Substitutions in a minibinder against the toxin HigB

The target is a HigB family toxin from a type II toxin-antitoxin system of Gammaproteobacteria.

Target sequence: MRVITAKTITEAMQKHAQWKVGLKLWLDVFDKVSLRFESYAQIRELWLNTSTWNVDRVPYELLEAESKKGPLDIYVFDIHKNKCRIITWLNPKSGTFYIKDVCPHSEYDKWWRKQTKSKRSKR

Starting binder sequence: SRRAKLREAKRLILDQAEALSPEEERRLGAAFRRHPEKRRRVEAIVREYPGLAPLAEVFSPAELYVFLRVAERVLQ

Predicted structure:
Amino acid sequence: MRVITAKTITEAMQKHAQWKVGLKLWLDVFDKVSLRFESYAQIRELWLNTSTWNVDRVPYELLEAESKKGPLDIYVFDIHKNKCRIITWLNPKSGTFYIKDVCPHSEYDKWWRKQTKSKRSKR
Amino acid sequence: SRRAKLREAKRLILDQAEALSPEEERRLGAAFRRHPEKRRRVEAIVREYPGLAPLAEVFSPAELYVFLRVAERVLQ
């Protein structure tokens, strides 16, 4: 797997000491060229077994706006339980996580409500 | 079960590592570095529980002190 860009993670580690351990662990696990996944379940199992923290998949169909890189699903990684989230797009063909944001859980909750509420209304 | 104990140990280790103060980081880090047998004990635990290897690879000396204290209590 490739992480674009790992600098976003390392800058968040420096800015937020309380997130450092979890972000360091995430980057060590996922920024590995030999690592490949066939499914969401494999990604979630690895992160749960390594950290005990969850991963959520947000299908691109639920998003208010498509990513500039095409119809990519979002993968949201729990860091230190409910304290921090890494928000990514996954390109499964290239094996790339694109870092969208590293933020507090409350900022992720605000974003998520906007996305899912809008899509439900357009059914 | 063995699997449930490992999950418990990981959770407690990460919780306690996150909670280290700057003072504790200095004090426990120094204590860990002062006693090289502690690193051998960490390595022995990882050999028995390979699922702990990712933690041991990224942890500071103070975090390894916490790792050892928790793992010996929970996984003994």

Every structure and every effect on binding described here is a computed prediction, not a measurement.

Q: D15, on the binder's first helix, forms a salt bridge with target K81. What does D15P do?

A: It is predicted to weaken binding greatly, so the starting design remains the incumbent. The variant cannot be placed reliably on the target. Proline removes the charge and probably distorts the helix too.

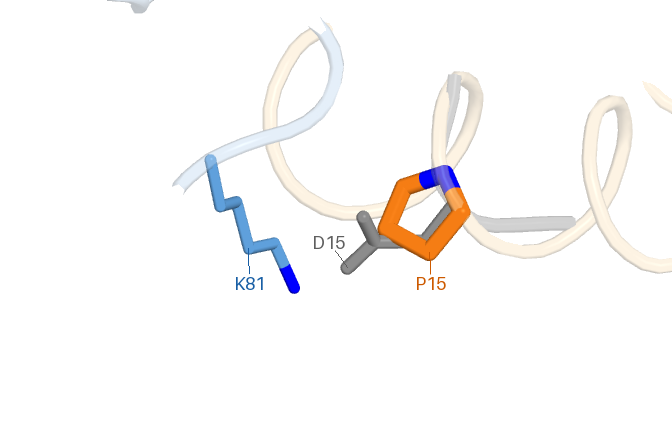
D15P near target K81, laid onto the earlier design's pose, with the old side chain gray, the new one orange and target residues blue. Throughout, dashed lines are the polar contacts of just the one model drawn; a bond that most other predictions lack is treated as absent in the text.

Q: Binder L14 rests against target S51 and W53, while binder E63, on helix 5, pairs with target K24. How do L14M and E63R fare together?

A: The variant ranks far lower, and its position is uncertain. Arginine may repel target K24, or methionine may fit poorly, but the effects cannot be separated.

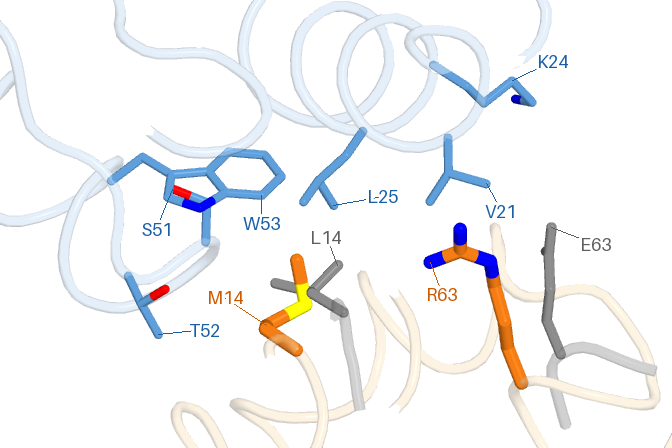
L14M and E63R with target V21, K24, L25, S51, T52 and W53.

Q: On binder helix 4, L55 makes a hydrophobic contact with target L25. What follows from L55G?

A: The modelled interaction gets much weaker, with no dependable bound arrangement. Glycine has no side chain to meet the target's leucine and may also loosen the helix.

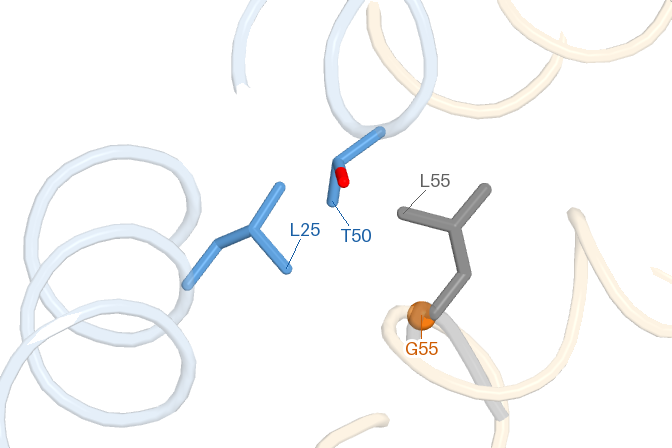
L55G laid onto the earlier pose, beside target L25 and T50.

Q: What if L14E and D15S replace both the binder leucine against target S51 and W53 and the aspartate paired with target K81?

A: The pair is computed to be highly unfavorable, and the docking becomes unclear. Burying a charge and giving up a salt bridge could each contribute.

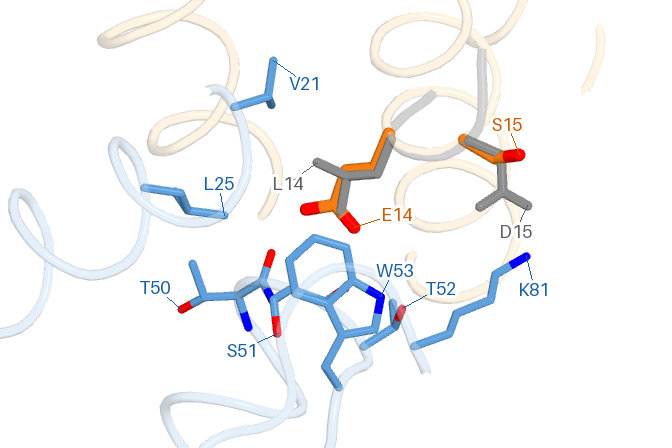
L14E and D15S laid onto the earlier pose, with target residues including S51, W53 and K81.

Q: How does E63I, a nonpolar replacement for the binder glutamate paired with target K24, compare?

A: It ranks lower and has no trustworthy placement. The lost charge pairing is a plausible cause.

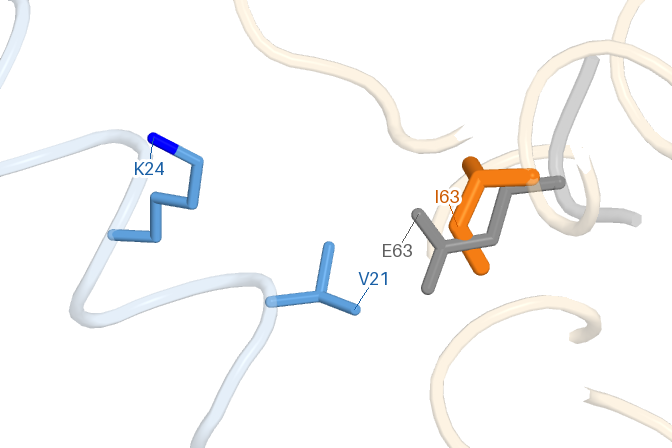
E63I beside target V21 and K24.

Q: Binder E57, on helix 4, lies close to target D28, another acidic residue. What is the effect of E57R?

A: It is predicted to strengthen binding greatly, and this variant becomes the incumbent. The arginine lies against target D28 and forms a salt bridge with it. Turning repulsion into attraction apparently outweighs the nearby positive charge of target K32.

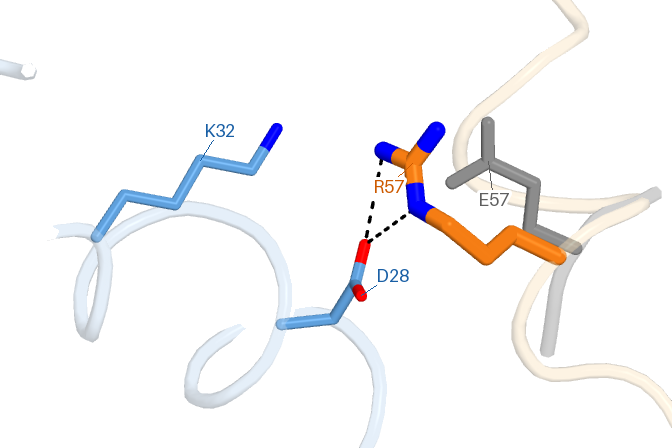
E57R with target D28 and K32.

Q: Binder R57 now pairs with target D28 and sits near target K32. What does R57A do?

A: The modelled interaction gets weaker, so R57 stays. Alanine only grazes target D28, suggesting that arginine contributes something beyond removing the acid.

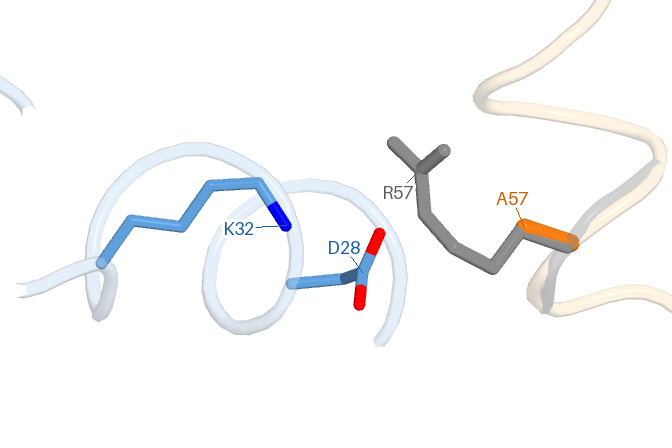
R57A with target D28 and K32.

Q: Binder E63 still has its salt bridge to target K24. How does E63P fare?

A: It is computed to be unfavorable. Proline makes no consistent contact with the target, and binder A17 loses touch with target V21. Both the missing charge and a disturbed helix 5 may matter.

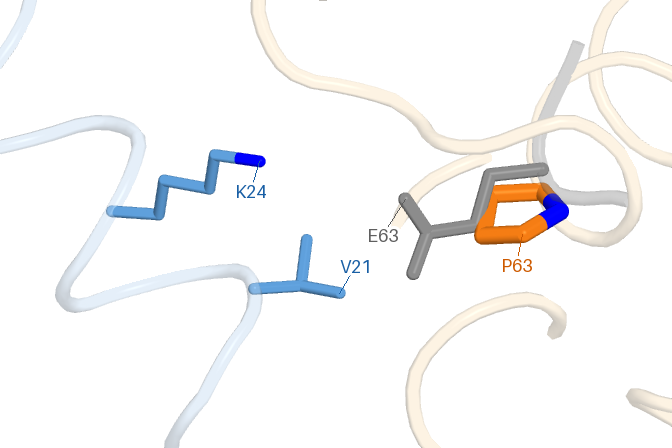
E63P near target V21 and K24.

Q: What happens when D15W puts a large aromatic ring in place of the binder aspartate paired with target K81?

A: It is predicted to diminish binding sharply. Tryptophan finds no lasting partner, and binder A17 again parts from target V21. Alongside the proline result, this points to a need for the charge pair.

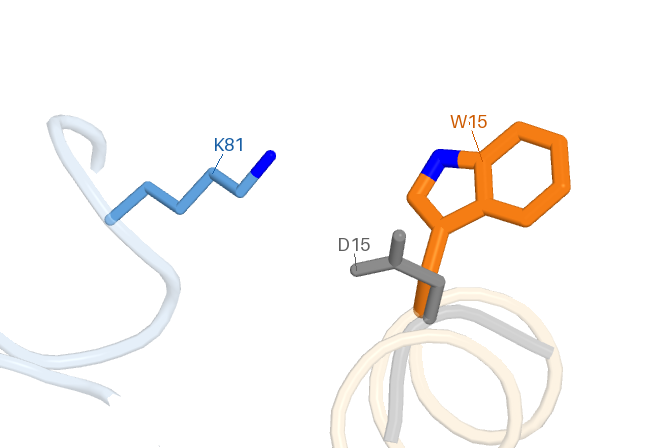
D15W near target K81.

Q: F59, in a binder loop, leans on target V21. How does F59M compare?

A: It ranks higher and joins R57 in the incumbent. Methionine keeps the contact with target V21, which binder L14 and E63 now also reach, and binder E18 meets target Q18. Binder A17 loses target V21, and binder E63 loses its salt bridge to target K24. The more flexible side chain may let the surfaces settle together well enough to offset those losses.

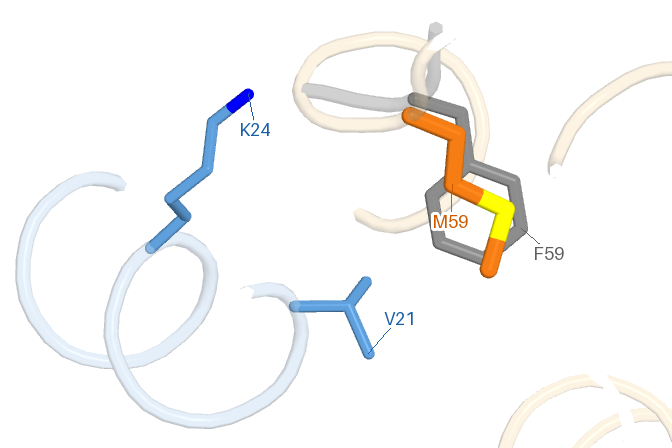
F59M with target V21 and K24.

Q: Binder L55 sits against target L25. What does L55R do there?

A: The variant ranks far lower, with its binding geometry unresolved. As with glycine, the likely problem is the loss of a nonpolar partner for the target's leucine, here compounded by a charge.

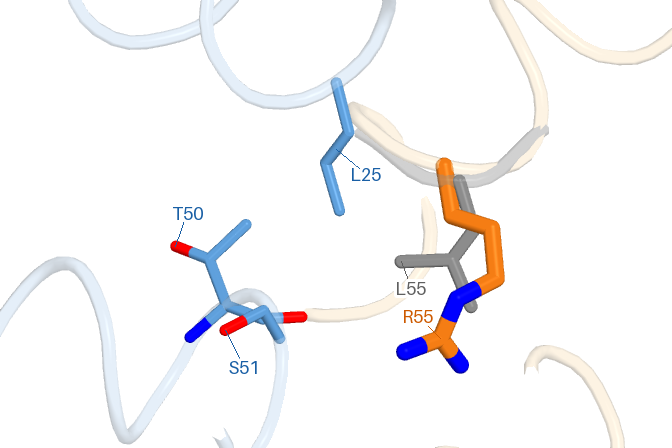
L55R laid onto the earlier pose, with target L25, T50 and S51.

Q: Binder V58, on helix 4, touches target K24, L25 and D28, and its backbone hydrogen-bonds to that lysine. What comes of V58A?

A: It is predicted to weaken binding. Alanine still touches target K24 and L25, but the hydrogen bond goes, and both it and binder R57 lose target D28. A new salt bridge from binder E63 to target K20 does not compensate. Valine's bulk seems to hold this stretch in register.

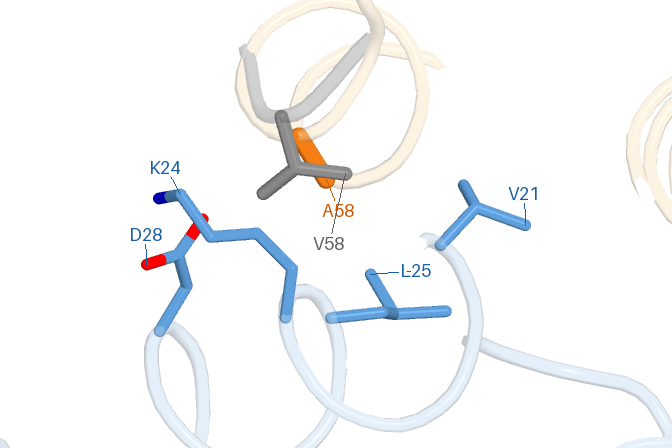
V58A among target V21, K24, L25 and D28.

Q: Binder E18, on helix 1, touches target Q18 and H80 and pairs with target K83, while binder V58 meets target K24, L25 and D28. What do E18L and V58L do together?

A: The modelled interaction gets far weaker, and no clear complex emerges. Leucine could crowd the valine's site, but neither substitution is tested alone.

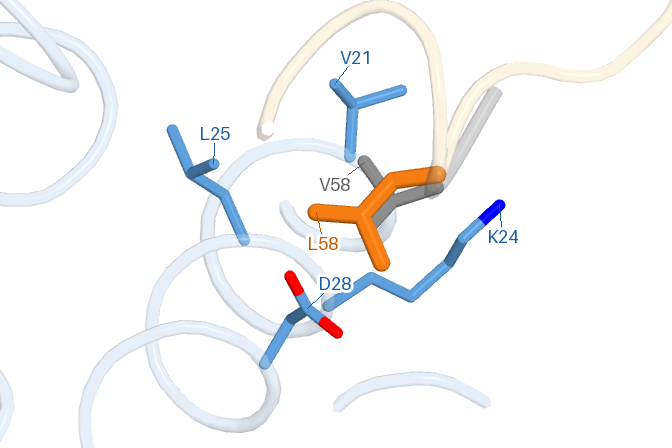
V58L among target V21, K24, L25 and D28.

Q: Binder L14 now nestles against target V21, S51 and W53. How does L14H fare?

A: It is computed to be strongly unfavorable, leaving the binder's placement in doubt. A polar, rigid ring probably suits this largely hydrophobic patch poorly.

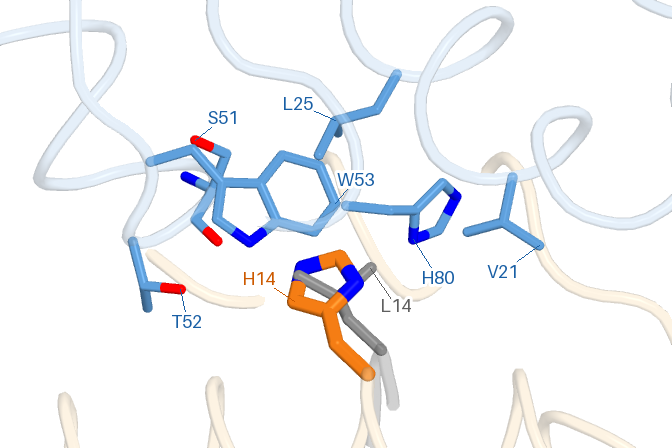
L14H with target V21, L25, S51, T52, W53 and H80.

Q: Binder E18 contacts target Q18, H80 and K83, and binder R57 pairs with target D28 near target K32. What is the result of E18A with R57M?

A: The pair is predicted to boost binding, and both enter the incumbent. Alanine keeps the contact with target H80, methionine has no persistent partner, and binder E25 gains a salt bridge to target K20. Both replaced residues lose their salt bridges, so the contacts do not readily explain the gain. Alanine may stabilize helix 1, and methionine avoids like charges, but neither can take the credit alone.

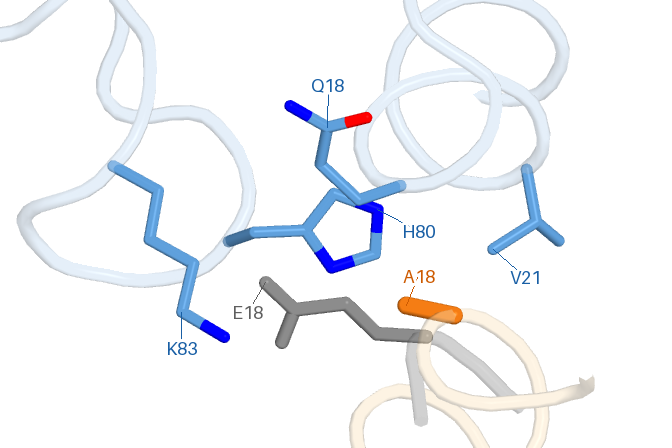
E18A with target Q18, V21, H80 and K83.

Q: R11, on binder helix 1, lies against target T52. What does R11N change?

A: Predicted binding is about the same, and the incumbent keeps R11. Asparagine retains the contact and adds a hydrogen bond to target T52, while binder E25 loses its pairing with target K20. The two changes may cancel.

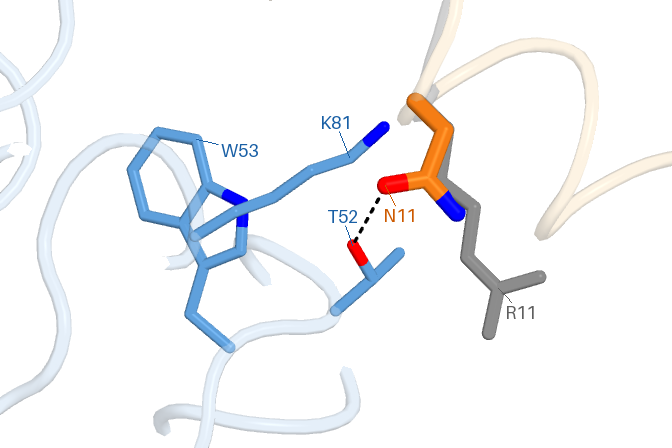
R11N with target T52, W53 and K81.

Q: Binder K10, also on helix 1, hydrogen-bonds to the backbone of target N49 and touches target T52. How does K10R compare?

A: It ranks far lower. Arginine keeps both interactions, but binder R7 and R11 lose contact with target T52. The broader end group may displace them, though that hardly explains so large a drop.

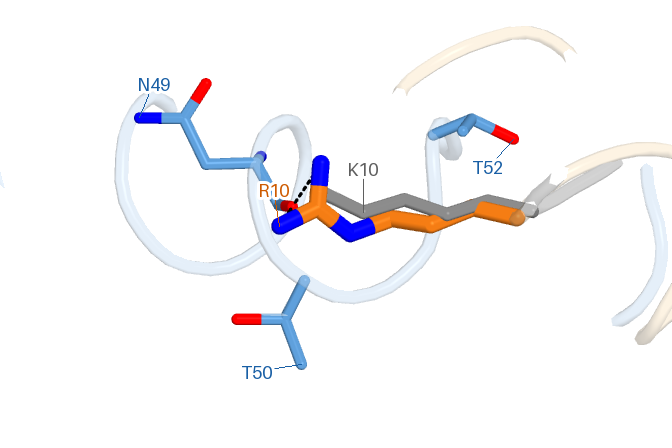
K10R with target N49, T50 and T52.

The best design overall carries E18A, E57M and F59M relative to the start. It ranks far higher than the start, and its interface is predicted with confidence.

Final binder sequence: SRRAKLREAKRLILDQAAALSPEEERRLGAAFRRHPEKRRRVEAIVREYPGLAPLAMVMSPAELYVFLRVAERVLQ

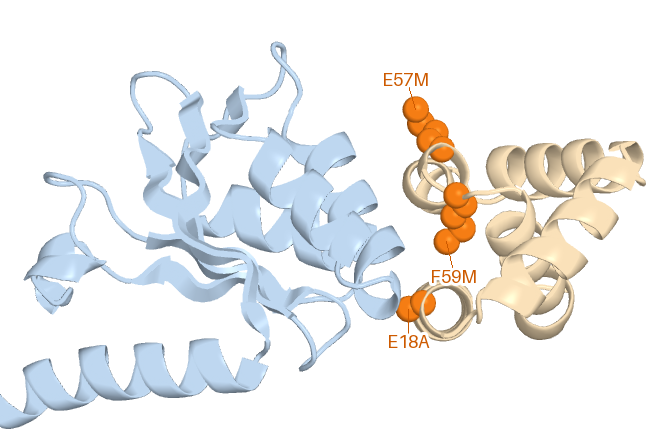
The whole final complex, with the target pale blue, the binder pale orange and the side chains that differ from the start as orange spheres.

Against this target, the predictions favor a nonpolar center on the binder: L14 against target S51 and W53, L55 against target L25, V58 beside target K24, L25 and D28, and a flexible M59 on target V21. Around it, they favor binder K10 reaching the backbone of target N49 and an acidic D15 facing target K81. Glutamate is preferred at binder position 63 over the alternatives tried, although its salt bridge to target K24 is dispensable.

At binder position 57, near target D28, the predictions argue against an acid and favor arginine, or methionine when combined with alanine at position 18. They also disfavor proline or glycine at the helical contact positions tested, polar or charged side chains at binder positions 14 and 55, shrinking binder V58, and exchanging binder K10 for arginine.